# Mutations of a minibinder against a bacterial ASCH domain

The starting design was an 81-residue helical minibinder directed against a bacterial ASCH domain-containing protein. All structures and binding changes described here were predicted by computation, not observed experimentally.

Target: MVAYNFKKQFVPLIEAGLKRQTIRAPRKRHTKPGEAIQLYTGMRTRACRKLVNPDPICISVEPLLMNDELGIKLDDRWLSQNALETLAVADGFSDWESCSRFFETVHGLPFQGVLIKWEPQEDNQ

Starting design: DDKHFQIMDNFLEENYKKLSDDELLDELKEMASSPDWEAFFRKYYKDQWKDYKEQFGGSFKKFQDEMLENYVYSFLDDLAA

Predicted structure:
Amino acid sequence: MVAYNFKKQFVPLIEAGLKRQTIRAPRKRHTKPGEAIQLYTGMRTRACRKLVNPDPICISVEPLLMNDELGIKLDDRWLSQNALETLAVADGFSDWESCSRFFETVHGLPFQGVLIKWEPQEDNQ
Amino acid sequence: DDKHFQIMDNFLEENYKKLSDDELLDELKEMASSPDWEAFFRKYYKDQWKDYKEQFGGSFKKFQDEMLENYVYSFLDDLAA
Repeated sequence: MVAYNFKKQFVPLIEAGLKRQTIRAPRKRHTKPGEAIQLYTGMRTRACRKLVNPDPICISVEPLLMNDELGIKLDDRWLSQNALETLAVADGFSDWESCSRFFETVHGLPFQGVLIKWEPQEDNQ
Repeated sequence: DDKHFQIMDNFLEENYKKLSDDELLDELKEMASSPDWEAFFRKYYKDQWKDYKEQFGGSFKKFQDEMLENYVYSFLDDLAA
């Protein structure tokens, strides 16, 4: 079971179901399609809490390369400008420029990691 | 406000450039192996433990080890500032 922590700015988007993806640096084990994932905020504080219940299901994990001049490469393809802007908004940013600035500050560019997407589980009532 | 959060954060800040992810986690697991650390996790991660036990039926030790891993990666994900 794999958990991911989110900065405060993304919390409302995740809770509203508007952000259903995250871009993460490499680690020993990421989630995989079909696996339940745990989404947290405040992980390193007394305010730690889960953002989505029931736990959502991972639907994809794709290799991602981010470059400030070329944009984002998913699998073996560089995204078109429209796809790039759409991905940035889906990830919780206003546009690609804001997204790239965030990742340059947080990880440095070029950045290699993964794009993780999830789908909410239905809590059949 | 709790010293255990500060101890873990200071350890990670001092060592993240020197140690691998696995080494950071192993050191934190050893550091957190005493009863006062268990009390800390039971106090501050109470709701998470409740959810973990209900979903997986695992031991508190396994829960604590997984929360330490999540802690390490939360720190590493924040570092790129």

The binder's first and fourth helices met around target Arg44, with Phe5, Tyr71, Ser74 and Phe75 against it and Asp9 and Asp78 forming salt bridges to it. The third helix lay along target Met1, Tyr40, Cys48 and Lys50, while the C-terminus reached target Val106 and His107. Residues not identified as the target's belong to the binder.

## 1. Positions 1 and 67

Asparagine in place of Asp1 and valine in place of Met67 lowered predicted affinity. Neutral Asn1 gave up the salt bridge to target Arg46, and Asp51 lost its bridge to target Lys50. Neither side chain at 67 made lasting contact.

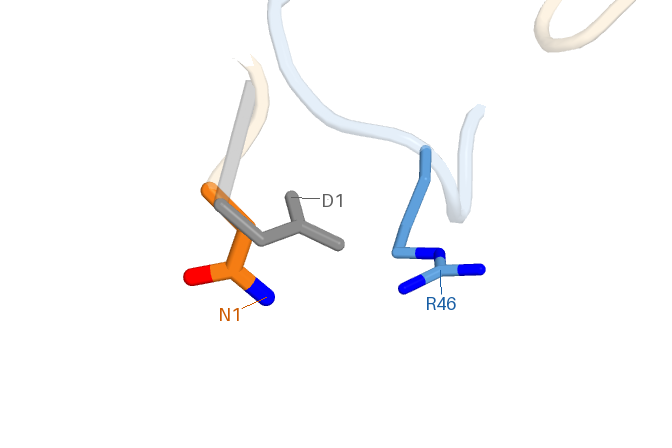
Asparagine in place of Asp1 near target Arg46, with the old side chain gray, the new one orange and target residues blue. Dashes in these pictures mark polar contacts in a single prediction; the description keeps to bonds found in a majority of the models.

## 2. Positions 51, 73 and 74

With serine in place of Asp51, glutamine in place of Tyr73 and tyrosine in place of Ser74, predicted binding was much weaker. No reliable pose emerged. Ser74 had hydrogen-bonded to target Asn5 and Arg44, where a ring may not fit, but the charge facing target Lys50 was also removed.

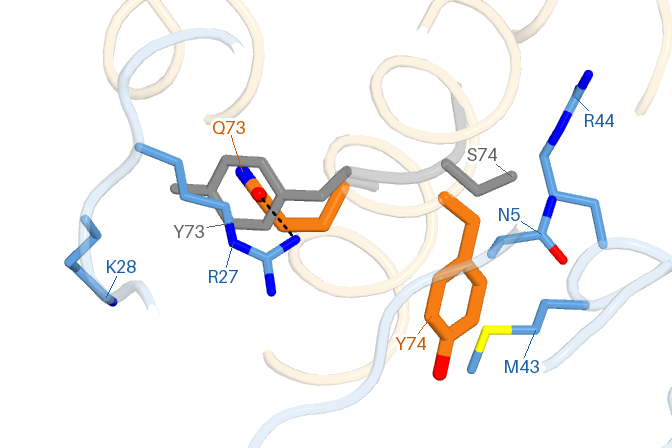
Tyr74 and Gln73 with target Asn5, Arg27, Met43 and Arg44.

## 3. Positions 5, 73 and 74

Lysine in place of Phe5, glutamine in place of Tyr73 and aspartate in place of Ser74 were predicted to be very harmful. The binder could not be placed with confidence. Two rings that had covered target Arg27, Arg44 and Arg46 were gone, and lysine would plausibly be repelled by this basic surface.

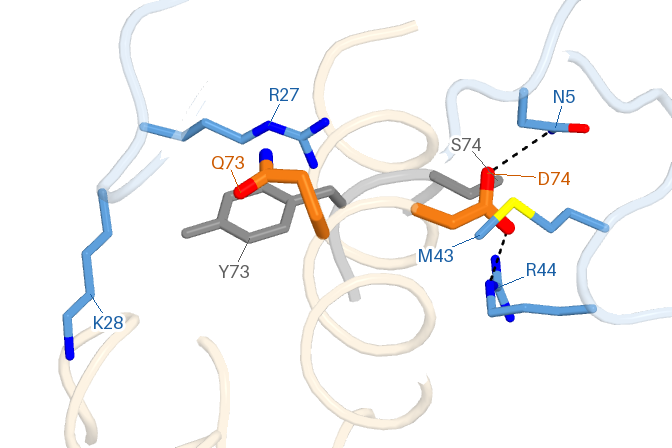
Asp74 and Gln73 with target Asn5, Arg27, Met43 and Arg44.

## 4. Positions 5, 22 and 55

Predicted affinity fell sharply with leucine in place of Phe5, tryptophan in place of Asp22 and arginine in place of Gln55. Leucine only grazed target Arg44, and tryptophan lay against target Lys28 without the former salt bridge. Arg55 paired with target Asp55 but approached the like charge of target Lys50.

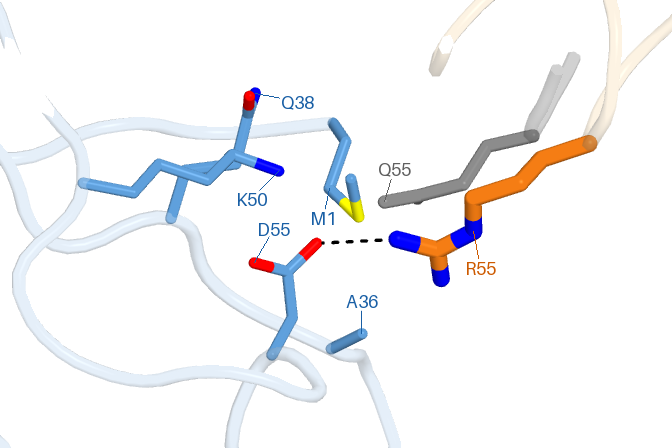
Arginine in place of Gln55, with target Met1, Gln38, Lys50 and Asp55.

## 5. Positions 67, 70 and 80

Phenylalanine in place of Met67, histidine in place of Asn70 and arginine in place of Ala80 increased predicted affinity. Phe67 reached target Met1 and Met43, flexible nonpolar partners well suited to a ring. His70 added hydrogen bonds to the backbone of target Met1 and Ala3, and Arg80 formed a backbone hydrogen bond with target His107. This design became the parent sequence.

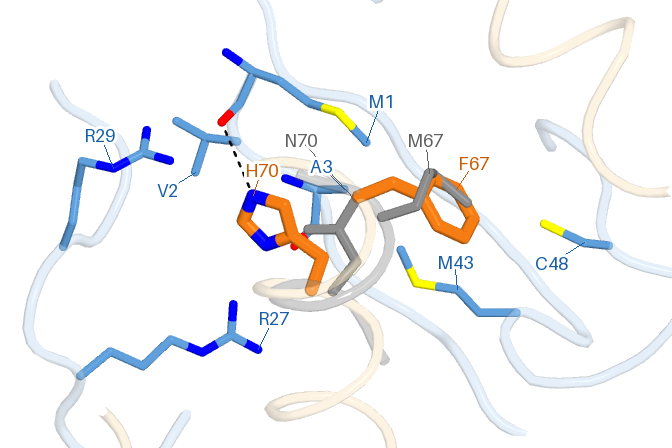
His70 and Phe67 with target Met1, Val2, Ala3 and Met43.

## 6. Positions 48, 69 and 75

Isoleucine in place of Gln48, aspartate in place of Glu69 and leucine in place of Phe75 were expected to hurt. Isoleucine still touched target Tyr40 and Cys48 but could not replace the amide's hydrogen bond to the cysteine backbone, a possible cause. Leu75 stayed against target Arg44, and position 69 remained out of contact.

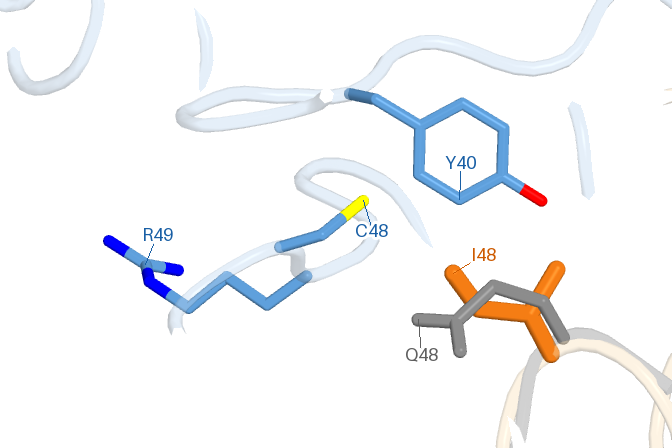
Isoleucine in place of Gln48, with target Tyr40, Cys48 and Arg49.

## 7. Positions 45 and 52

Phenylalanine in place of Tyr45 and proline in place of Tyr52 greatly weakened predicted binding. Removing the hydroxyl at 45 eliminated a hydrogen bond to the backbone of target Met43. Proline lost contact with target Met1 and may have distorted the third helix, since Gln48, Asp51 and Phe56 also lost contacts.

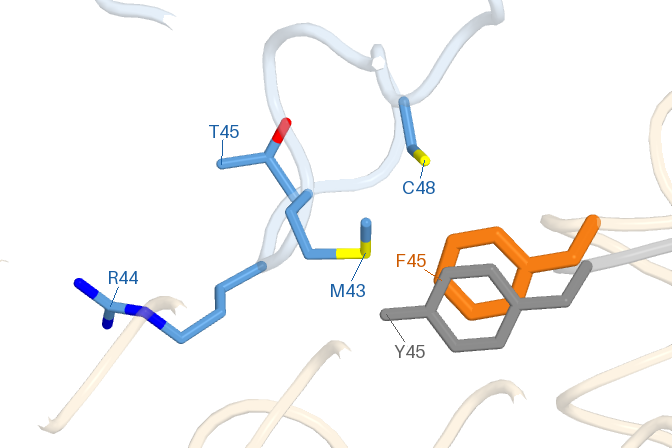
Phenylalanine in place of Tyr45, with target Met43, Arg44 and Cys48.

## 8. Positions 73 and 81

Predicted affinity was lower with arginine in place of Tyr73 and valine in place of Ala81. Valine kept the backbone hydrogen bond to target Val106 and added contact with target Thr105. Arg73, however, put a positive charge where a neutral ring had met target Arg27, suggesting repulsion.

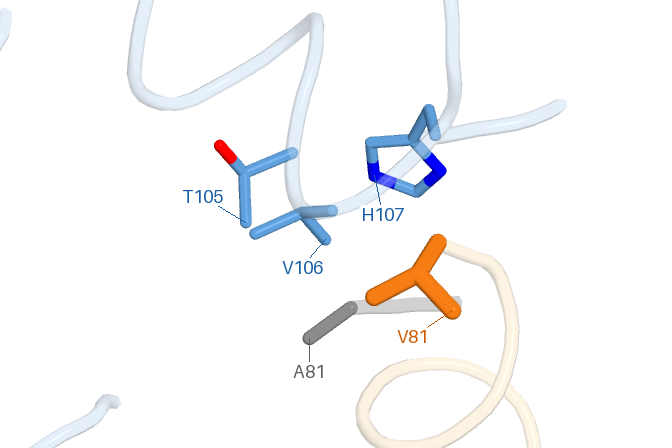
Valine in place of Ala81, with target Thr105, Val106 and His107.

## 9. Positions 69, 70 and 80

Tyrosine in place of Glu69, methionine in place of His70 and leucine in place of Arg80 left predicted affinity about level, and the parent sequence was retained. Met70 lost the hydrogen bonds to target Met1 and Ala3, perhaps offset by Tyr69 lying against target Arg29 and bonding to its backbone. Leu80 preserved the backbone link to target His107.

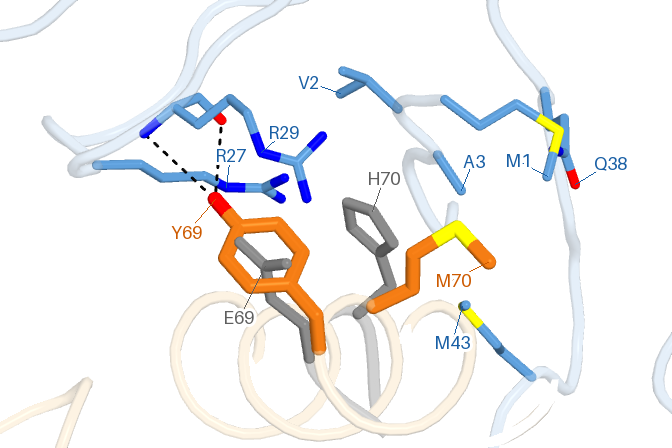
Met70 and Tyr69 with target Met1, Ala3, Arg29 and Met43.

## 10. Positions 66 and 74

Tryptophan in place of Glu66 and glutamine in place of Ser74 were expected to hurt severely. Tryptophan spread over target Met1, Ala3 and Gln38, but the hydrogen bond to that methionine's backbone vanished, as did its contacts with Phe67 and His70. Gln74 lost the hydrogen bond to target Arg44. Either larger residue may have crowded the fourth helix.

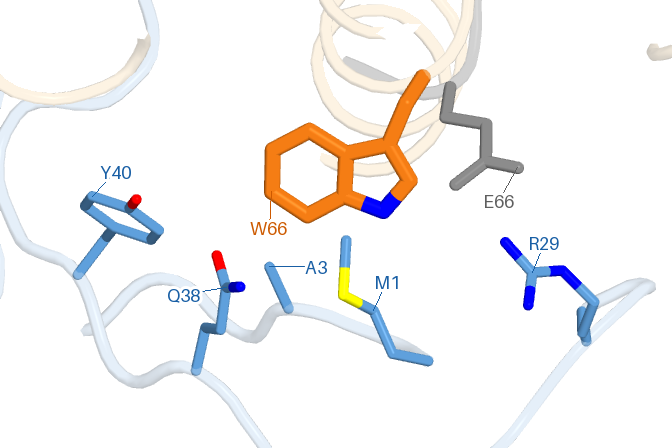
Tryptophan in place of Glu66, with target Met1, Ala3 and Gln38.

## 11. Positions 64 and 70

Methionine in place of Gln64 and asparagine in place of His70 were predicted to be harmless but no improvement, so neither was kept. Position 64 stayed clear of the target. Asn70 also hydrogen-bonded to the backbone of target Met1 and Ala3, suggesting that the earlier gain did not require histidine.

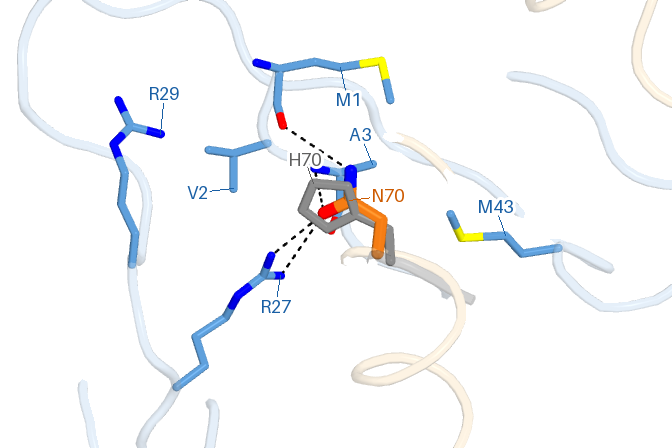
Asparagine in place of His70, with target Met1, Ala3, Arg27 and Met43.

## 12. Positions 21 and 55

With glutamate in place of Asp21 and asparagine in place of Gln55, predicted binding was stronger. The longer glutamate reached the backbone of target Lys28, and Tyr73 gained a hydrogen bond to that of target Arg29. Asn55 lost the bond to target Asp55, so the added contacts seemed the likelier explanation. Both mutations entered the parent sequence.

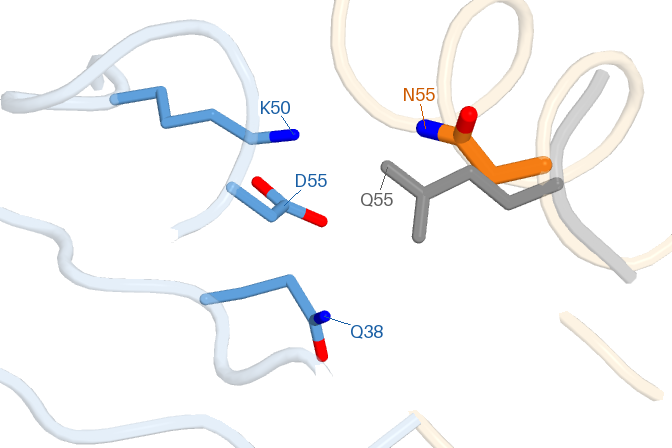
Asparagine in place of Gln55, with target Gln38, Lys50 and Asp55.

## 13. Positions 9 and 74

Glutamate in place of Asp9 and alanine in place of Ser74 hardly altered predicted affinity and were not adopted. Glu9 maintained the salt bridge to target Arg44. Alanine fitted against target Asn5 and Arg44 without a hydrogen bond, implying that smallness mattered more than the hydroxyl.

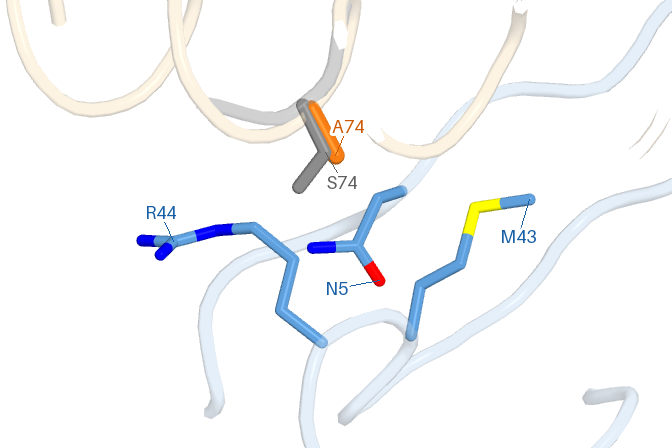
Alanine in place of Ser74, with target Asn5, Met43 and Arg44.

## 14. Positions 52 and 71

Predicted affinity dropped steeply with lysine in place of Tyr52 and histidine in place of Tyr71. Lys52 bridged to target Asp55 but lay near target Lys50, while His71 remained against target Arg44. Tyr45, Gln48 and Phe56 all lost contacts, suggesting that the third helix was unsettled.

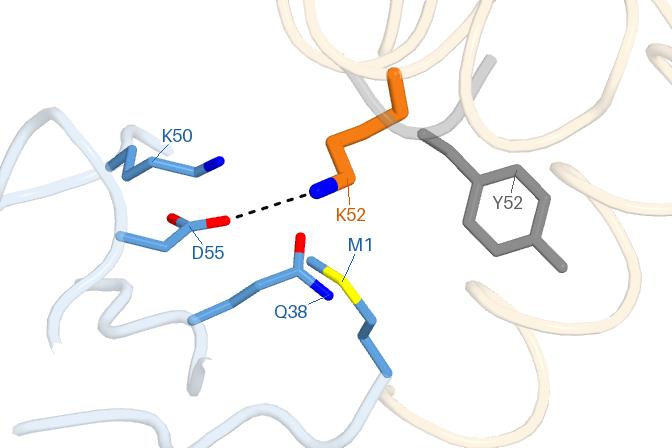
Lysine in place of Tyr52, with target Met1, Gln38, Lys50 and Asp55.

## 15. Positions 2, 33 and 77

Glutamate in place of Asp2, aspartate in place of Ser33 and glutamate in place of Asp77 were predicted to be neutral, and the parent sequence stood. Glu2 gained a salt bridge to target Arg46, Glu77 paired with target Arg27 as well as Arg24, and Asp33 made no contact. The contacts did not explain the lack of benefit.

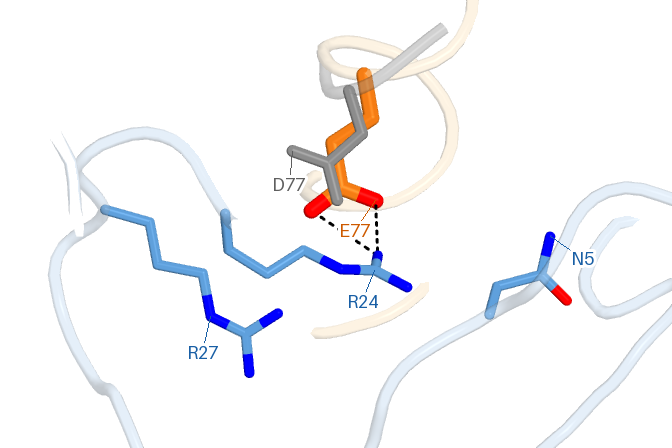
Glutamate in place of Asp77, with target Asn5, Arg24 and Arg27.

## 16. Positions 21 and 51

Lysine in place of Glu21 and arginine in place of Asp51 made predicted binding far weaker. Lys21 bonded to the backbone of target Pro26 instead of Lys28. Arg51 turned the salt bridge with target Lys50 into a probable repulsion, and Gln48 lost its hold on target Cys48.

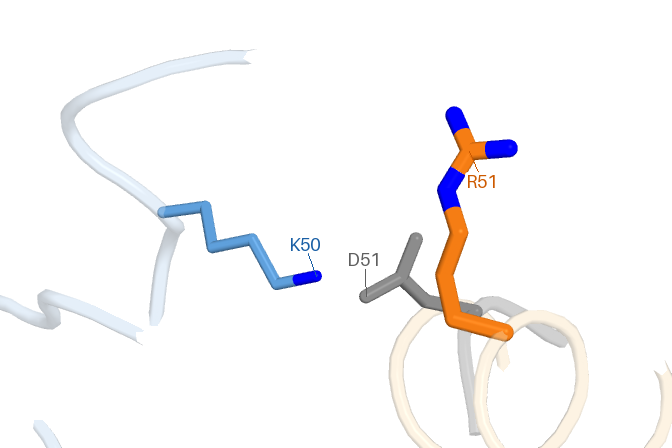
Arginine in place of Asp51, with target Lys50.

## 17. Positions 51, 55 and 80

Threonine in place of Asp51, aspartate in place of Asn55 and leucine in place of Arg80 decreased predicted affinity. Thr51 could not bridge to target Lys50, and the new aspartate faced the like charge of target Asp55. These changes probably outweighed the packing of Leu80 against target Thr105 and Val106.

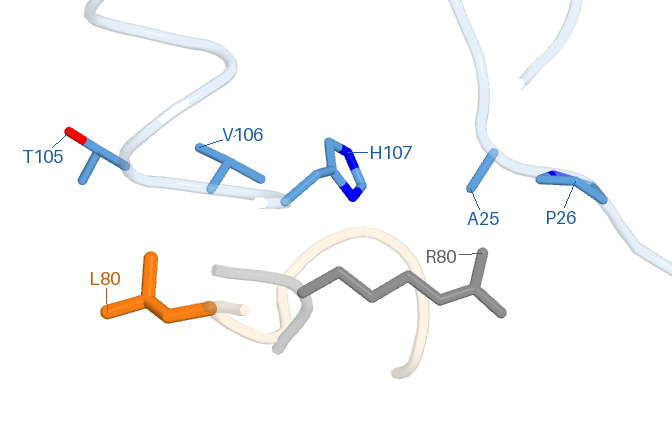
Leucine in place of Arg80, with target Thr105, Val106 and His107.

## 18. Positions 9, 29 and 35

Predicted binding was essentially unchanged with glutamate in place of Asp9, arginine in place of Lys29 and lysine in place of Pro35; none was carried forward. Either acid at 9 paired with target Arg44, and the other two positions lay outside the interface.

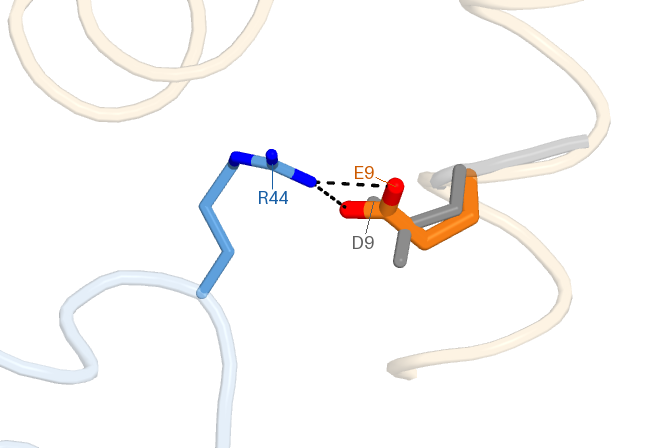
Glutamate in place of Asp9, with target Arg44.

## 19. Positions 45 and 73

Glutamate in place of Tyr45 and histidine in place of Tyr73 were predicted to be highly harmful. No dependable pose was found. The tyrosines had rested on target Cys48 and Arg27 and bonded to the backbone of target Met43 and Arg29, dual roles that shorter side chains presumably could not fill.

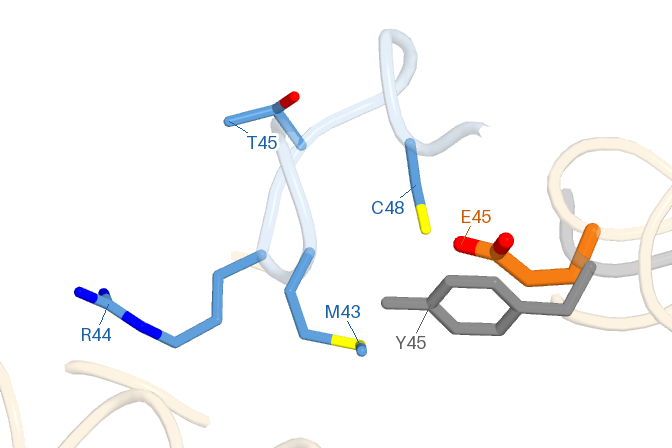
Glutamate in place of Tyr45, with target Met43, Arg44 and Cys48.

## Final design and target preferences

Design 12 was the best overall, carrying Glu21, Asn55, Phe67, His70 and Arg80. Its predicted affinity was much higher than that of the starting design, and its interface was modelled with confidence.

Final design: DDKHFQIMDNFLEENYKKLSEDELLDELKEMASSPDWEAFFRKYYKDQWKDYKENFGGSFKKFQDEFLEHYVYSFLDDLRA

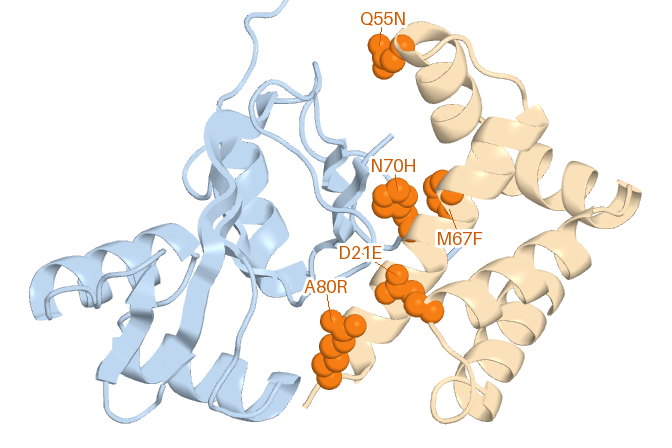
The final complex, with the target pale blue, the binder pale orange and side chains that differ from the start as orange spheres.

Because mutations came in groups, individual preferences remained inferences. The predictions favored rings at binder positions 5, 71 and 75 around target Arg44, an acid of either length at 9, and serine or alanine at 74. Acids at 21, 22, 51, 77 and 78 suited the basic surface, although further salt bridges brought no clear gain. Tyr45, Gln48, Glu66 and Tyr73 combined packing with hydrogen bonds to the target backbone, while Tyr52, Phe56 and Phe67 covered target Met1. Position 70 accepted histidine or asparagine, and 55 fared best with a neutral amide.

The predictions disfavored larger residues at 74, loss of the tyrosines at 45, 52 and 73, proline within the third helix, and positive charges near target Arg27 or Lys50.